# A minibinder against RecX

The target is RecX from a Bacteroidales bacterium, or possibly one domain of it, a member of a family that regulates the recombinase RecA. Its site is a long, mostly helical surface that mixes hydrophobic patches with basic side chains. The starting binder has 77 residues, forming three helices and a tail rich in aspartate and phenylalanine.

Target sequence: MDPKILEKITKYCVIQERCKYEVINKLKVYKVNIDDIDKYIIYLEQNNFLNEDRYTELFIRSKINQNQWGPIKIKFALYQKNIPAPLINKHFANYDENFFKQKIYDYLKKHQIVIEKLSYQEKIYWARHLLQKGYDSDMISEILF

Starting binder: MSARELFDAAEREAEQAGPEDQEQLARLFERAMYNAAKAALERFARGGSPEDARFLREFFADDDDDFDFDFDFDDDR

Folding the sequences together gives this model.
């Protein structure tokens, strides 16, 4: 392994939690031969600079709390990063239906919404907005209709 | 059909419905939009098609909080 590249990719992982997909793409930017990429990945994993389980847990928690994303939007982003469904489902199991219903209520309250005062057209608007945030249709309907 | 076209069709149908039907139609369209997104997500998880990715990107568009911060100190000179 090239010591300069190893230092650069290690710093890349230390400054921010990374997934394997991001590290592989960064190594390609560094012009690392495709046959050598696995050596860097093994090193980073063995030294805990790279951990897909840790990345996935943090990503889910961060997107829920900082971005108010619902499950579908979070899962799409994780699939784009090549995180496998079993790992995603493992960490989503920490959040039950009532948790996400409360997040919908919190989001509406953040926007000064009193559900009982919404007109029909306002309910349509907020339902679509929550769908676009990635929340489940059954939860949205239970809360707004 | 694109996510944009799906949303636009739902708006047109809701606007044309009578007052008593509008809530029922809105709930049906909400479920249809969700089912389309969920189906696209399941297909994407199995094989990552560009069409499903494009649909989902359009479906989840227009969120000011969608930036992923990427702290990368590039030292290329």
């Amino acid at each position: 392994m090239d010591p300069k590249i190893l230092e650069k990719i290690t710093k890349y992982c230390v400054i921010q939690e990374r997934c394997k997909y991001e590290v592989i793409n960064k190594l390609k930017v560094y012009k690392v031969n495709i046959d050598d990429i696995d050596k860097y990945i093994i090193y980073l994993e063995q030294n805990n600079f790279l951990n897909e389980d840790r990345y996935t847990e943090l990503f889910i928690r961060s997107k829920i709390n900082q971005n108010q994303w619902g499950p579908i939007k979070i899962k799409f982003a994780l699939y784009q990063k090549n995180i496998p469904a079993p790992l995603i489902n493992k960490h989503f199991a920490n959040y039950d239906e009532n948790f996400f219903k409360q997040k919908i209520y919190d989001y509406l309250k953040k926007h000064q919404i009193v559900i009982e005062k919404l007109s029909y057209q306002e309910k349509i608007y907020w339902a679509r907005h929550l769908l676009q945030k990635g929340y489940d249709s059954d939860m949205i309907s239970e809360i707004l209709f | 059909m694109s996510a944009r076209e799906l949303f636009d069709a739902a708006e047109r149908e809701a606007e044309q419905a009578g007052p008593e039907d509008q809530e029922q139609l809105a709930r049906l369209f909400e479920r249809a939009m969700y089912n389309a997104a969920k189906a696209a997500l399941e297909r994407f998880a199995r094989g990552g098609s560009p069409e499903d990715a494009r649909f989902l990107r359009e479906f989840f568009a227009d969120d000011d909080d969608d930036f992923d911060f990427d702290f990368d100190f590039d030292d290329d000179r």

All structures and binding effects here, however plausible, are predictions rather than measurements. Each design is built on the current lead, initially the starting binder, and compared with it.

## Helix 2 and the tail

Leu41→Pro/Asp72→Glu is computed to be strongly unfavorable. The binder's Leu41, in helix 2, sits against the target's Ile72, Lys75, Phe76 and Tyr79, while Asp72 in the tail pairs with target Lys26. After the edits, no reliable complex emerges. Proline is the likelier culprit, since it disrupts helices, but neither edit is tested alone.

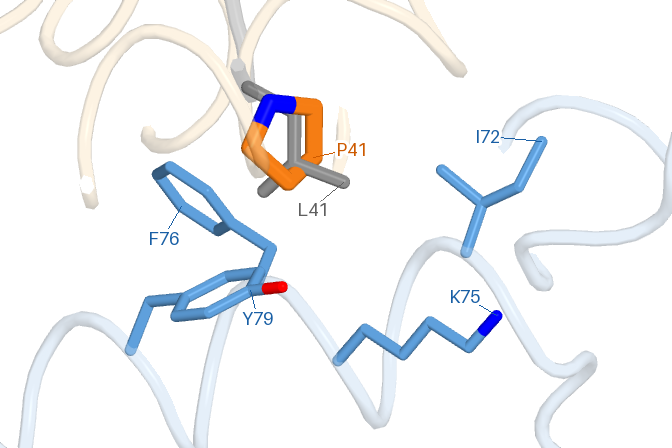
Leu41→Pro, with the old side chain in gray, the new in orange, and target Ile72, Lys75, Phe76 and Tyr79 in blue. Here and below, any dashes link polar atoms that lie close in one sampled model; the discussion ignores those that don't recur across predictions.

Gln22→Arg/Ala26→Leu is computed to be favorable. Both positions lie in helix 2. Arginine rests on the target's Tyr120, as glutamine does. Alanine reaches only target Ile124, whereas leucine also meets Tyr120 and Phe145. Fuller hydrophobic packing is a plausible explanation, though the credit belongs to the pair. This design becomes the current lead.

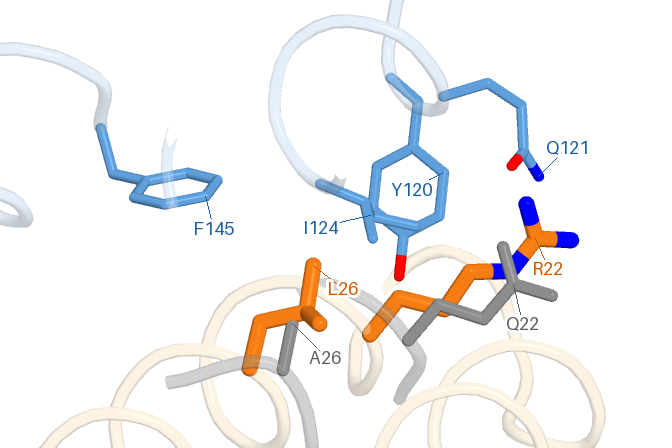
Gln22→Arg/Ala26→Leu beside target Tyr120, Ile124 and Phe145.

For Glu30→Lys/Phe73→Ile, the computed effect is neutral. In helix 2, glutamate lies on the target's Leu131, and lysine adds Ala127 but still brings a charge to a largely nonpolar patch. In the tail, isoleucine keeps the contact with target Ile15 and adds Lys8 and Lys11. Neither edit is kept.

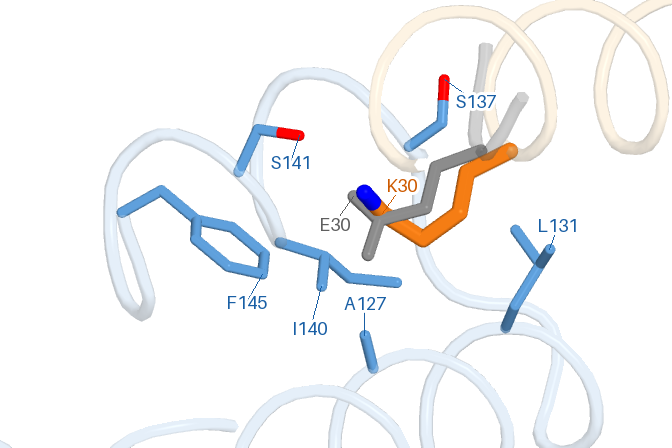
Glu30→Lys near target Ala127, Leu131 and Ile140.

Phe73→Tyr is also computed to be neutral. Either ring rests on the target's Ile15, and the hydroxyl finds no partner. The neighboring binder Asp74 loses its hydrogen bond to target Tyr30 at no evident cost.

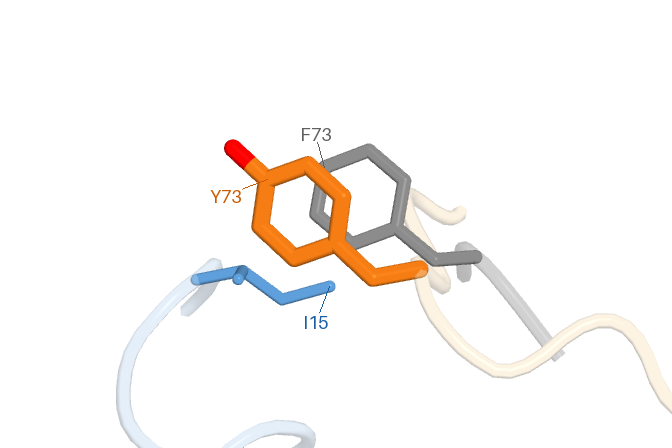
Phe73→Tyr beside target Ile15.

Glu30→Ile is computed to be strongly favorable. Where glutamate touches the target's Leu131, isoleucine settles against Ala127, Ser137 and Ile140. Helix 1 also engages further, with binder Ala14 meeting target Ile124 and making a backbone hydrogen bond to Tyr120. Since lysine brings no gain here, the likely benefit is filling the patch without having to strip water from a charge. Ile30 joins Arg22 and Leu26 in the current lead.

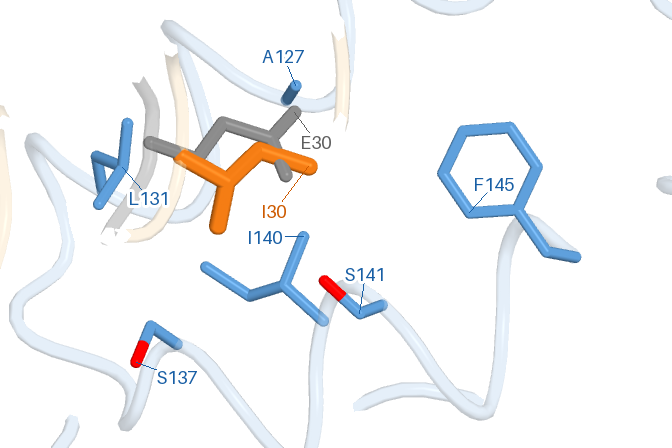
Glu30→Ile among target Ala127, Ser137 and Ile140.

## The middle of the interface

Tyr34→His is computed to make little difference. This helix 2 tyrosine lies against the target's Ile72, Asp136 and Ser137 and hydrogen-bonds to Asp136. The smaller histidine gives up Ile72 and the hydrogen bond, so neither appears essential.

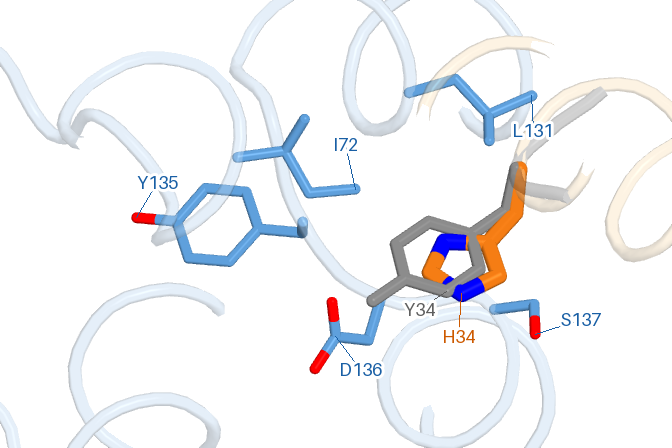
Tyr34→His with target Ile72, Asp136 and Ser137.

With Phe29→Tyr, the design is computed to be about level with the current lead. Phenylalanine in helix 2 covers the target's Ala127, Arg128 and Leu131, while tyrosine only grazes that helix. A hydroxyl may suit the patch poorly, yet the looser fit carries no clear penalty.

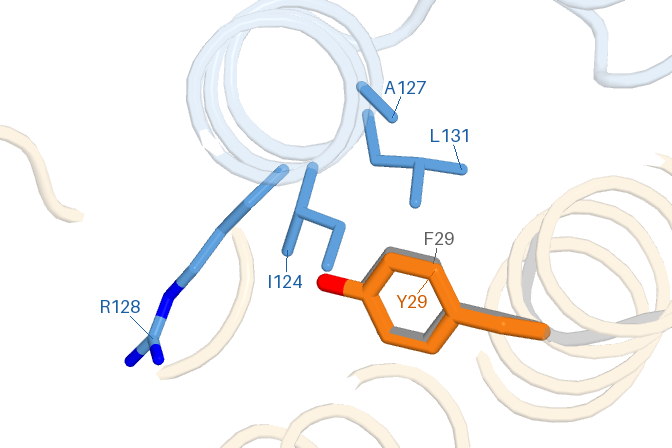
Phe29→Tyr facing target Ala127, Arg128 and Leu131.

In helix 3, Arg57→Tyr is computed to be neutral. Arginine lies against the target's Phe76, and tyrosine merely brushes it. Offering a second aromatic ring does not guarantee that the two will stack.

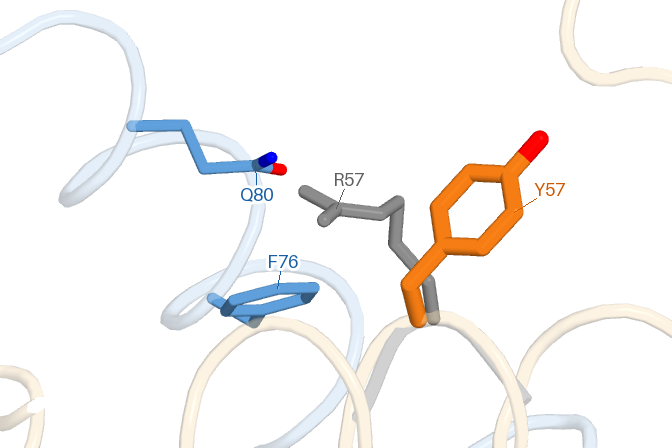
Arg57→Tyr near target Phe76 and Gln80.

Leu56→Val/Phe69→Gln is computed to be unfavorable. Valine in helix 3 still reaches the target's Phe76, and tail position 69 only skims target Gln16 either way. Further along the tail, binder Phe71, Asp72 and Asp74 lose contacts with target Gln16, Tyr12 and Tyr30, respectively. A looser tail could be responsible, as could valine's smaller size and weaker helix preference. The current lead stands.

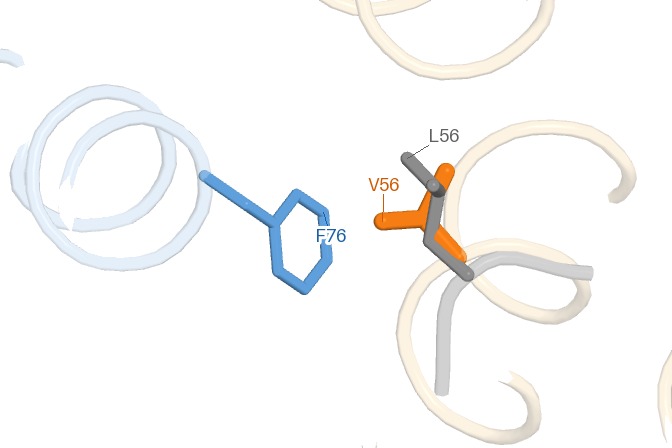
Leu56→Val beside target Phe76.

The helix 2 pair Ala32→Tyr/Lys38→Met is computed to be neutral. Position 32 stays clear of the target. Methionine, unlike lysine, finds the target's Ile72, but the binder's Leu41 loses that same partner, so one hydrophobic contact seems to replace another.

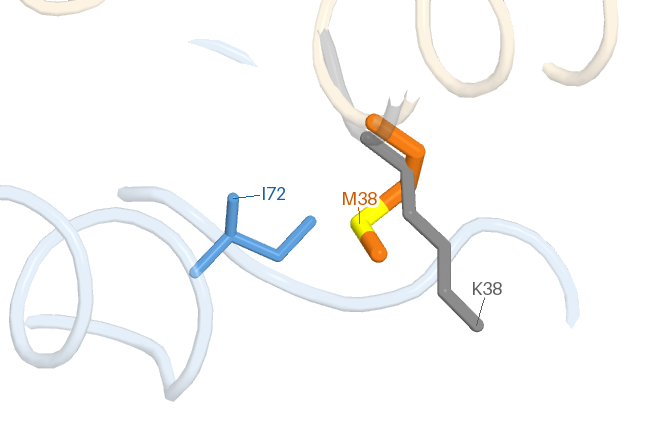
Lys38→Met next to target Ile72.

Combining Tyr34→His/Arg57→Tyr gives another computed tie. Histidine again leaves the target's Ile72 but now hydrogen-bonds to Asp136 and Ser137, while Tyr57 lies on target Phe76 and bonds to Gln80. Salt bridges from binder Arg31 to target Asp138 and binder Asp68 to target Lys63 disappear. The new hydrogen bonds may simply offset these losses.

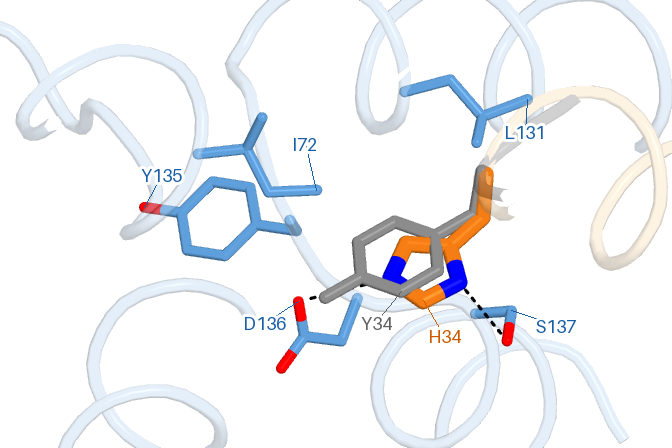
Tyr34→His near target Asp136 and Ser137.

## Helix 1 and its surroundings

Phe7→Gly is computed to be unfavorable. The helix 1 ring spans the target's Arg128, Leu131 and Gln132, whereas glycine scarcely reaches Arg128. Extra contacts from binder Glu23 and Ile30 do not compensate. The edit probably costs both buried surface and helix stability, so Phe7 stays.

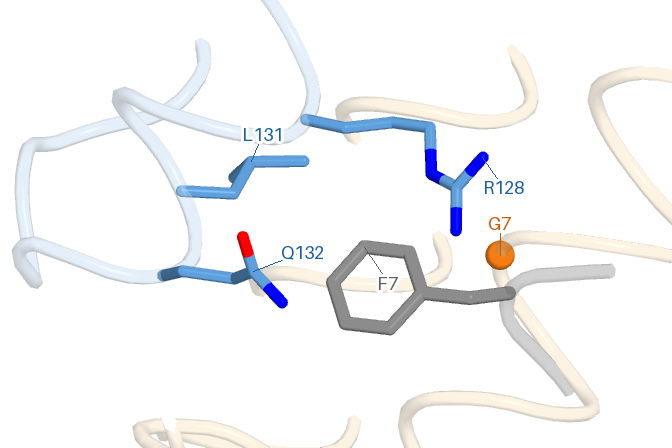
Phe7→Gly opposite target Arg128, Leu131 and Gln132.

Tyr34→His/Ala61→His is computed to be neutral. His34 retains the target's Asp136 and Ser137, without Ile72 or a hydrogen bond. Just past helix 3, Ala61 makes a backbone hydrogen bond to target Gln132, which fades to a glancing touch with histidine. That bond appears dispensable.

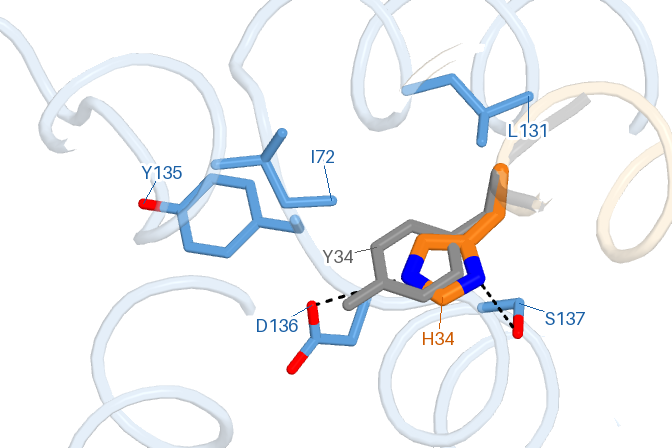
Tyr34→His alongside target Ile72, Asp136 and Ser137.

The computed effect of Ala14→Leu/Leu25→His is unfavorable. Leu14 in helix 1 keeps alanine's contact with the target's Ile124 but not its backbone bond to Tyr120. In helix 2, Leu25 brushes target Tyr120 and histidine makes no lasting contact. More telling, binder Phe7 loses all its target partners. Bulk at 14 or polarity at 25 may displace helix 1, which would fit the penalty for removing Phe7. The pair is dropped.

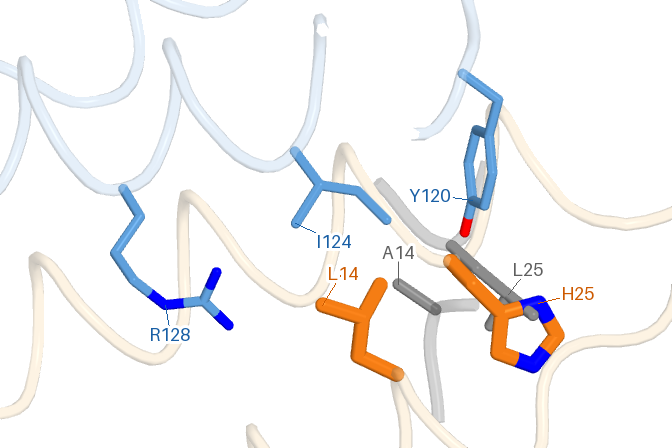
Ala14→Leu/Leu25→His near target Tyr120, Ile124 and Arg128.

Leu26→Tyr/Phe69→Asn is computed to leave binding roughly unchanged. Leucine touches the target's Tyr120, Lys123, Ile124 and Phe145, while tyrosine keeps only Ile124. Binder Ala14 and Arg22 lose their backbone bonds to target Tyr120, but binder Glu23 gains that ring and a salt bridge to Lys123, perhaps compensating. In the tail, position 69 remains marginal, moving from target Gln16 toward Lys63 and Asn67.

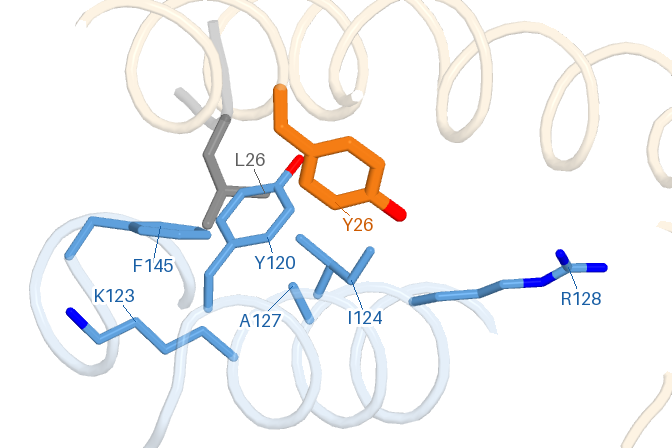
Leu26→Tyr with target Tyr120, Lys123, Ile124 and Phe145.

## The edges of the site

Arg4→Lys is computed to be neutral. Both side chains sit at the start of helix 1 and hardly reach the target's Arg128. With the charge preserved, the swap apparently has little to act on.

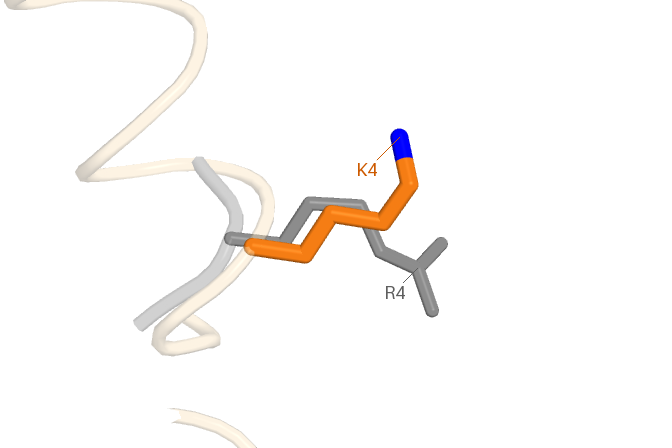
Arg4→Lys, with no target residue close enough to draw.

On its own, Lys38→Met is computed to be neutral. Methionine again gains the target's Ile72 as binder Leu41 loses it, supporting the idea that the two compete for one surface. A new salt bridge from binder Asp62 to target Lys73 brings no clear gain.

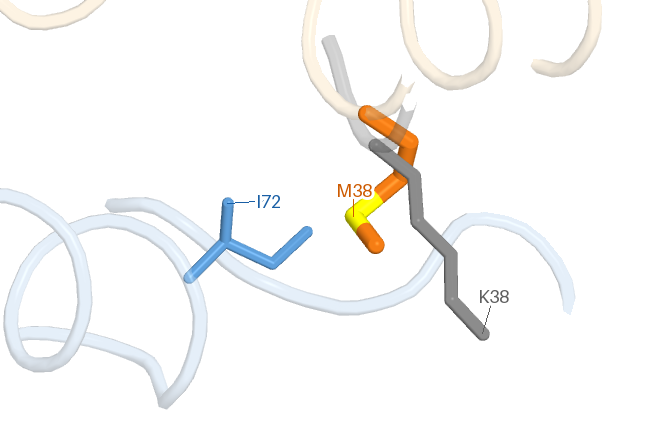
Lys38→Met beside target Ile72.

Asp8→Ser/Asp62→Tyr is computed to have no clear net effect. In helix 1, serine gives up aspartate's salt bridge to the target's Arg128, although binder Glu11 now lies against that arginine. At the base of the tail, tyrosine replaces faint contacts with packing on target Trp69, Lys73 and Phe76. Gain and loss may cancel, or both may be small.

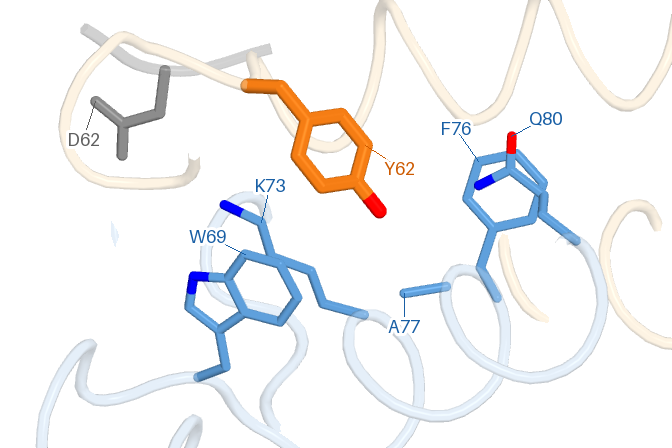
Asp62→Tyr near target Trp69, Lys73 and Phe76, with the old binder laid onto the new pose.

## What RecX wants from a binder

The best design carries Gln22→Arg/Ala26→Leu/Glu30→Ile. It is computed to be much more favorable than the start, and its interface is predicted with confidence.

Final binder: MSARELFDAAEREAEQAGPEDREQLLRLFIRAMYNAAKAALERFARGGSPEDARFLREFFADDDDDFDFDFDFDDDR

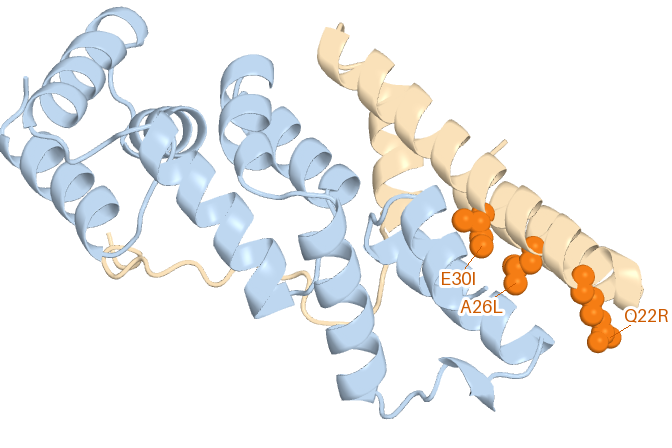
The final complex, with the target in pale blue, the binder in pale orange and side chains that differ from the start as orange spheres.

Above all, the predictions favor an uncharged, hydrophobic side chain at binder position 30, where isoleucine meets the target's Ala127, Ser137 and Ile140. They also favor Arg22 together with Leu26 around target Tyr120, Ile124 and Phe145, though tyrosine at 26 appears tolerated. Helix 1 is best left with a large ring at position 7, against target Arg128, Leu131 and Gln132.

In the model, binder Leu41, Phe44, Leu56 and Phe60 cover the hydrophobic surface around target Phe76. The tail's aspartates pair with target Arg18, Lys26, Lys63 and Lys73, and its Phe71 and Phe73 rest on target Ile15. Most of these binder residues are never edited, so their individual worth is unknown. The substitutions tried at binder positions 4, 29, 34, 38, 57 and 73 offer no predicted gain.

The predictions argue against a charge at binder position 30, glycine at 7, and the pairs Ala14→Leu/Leu25→His and Leu56→Val/Phe69→Gln. They argue most strongly against Leu41→Pro/Asp72→Glu, probably because helix 2 must stay intact to present its hydrophobic face.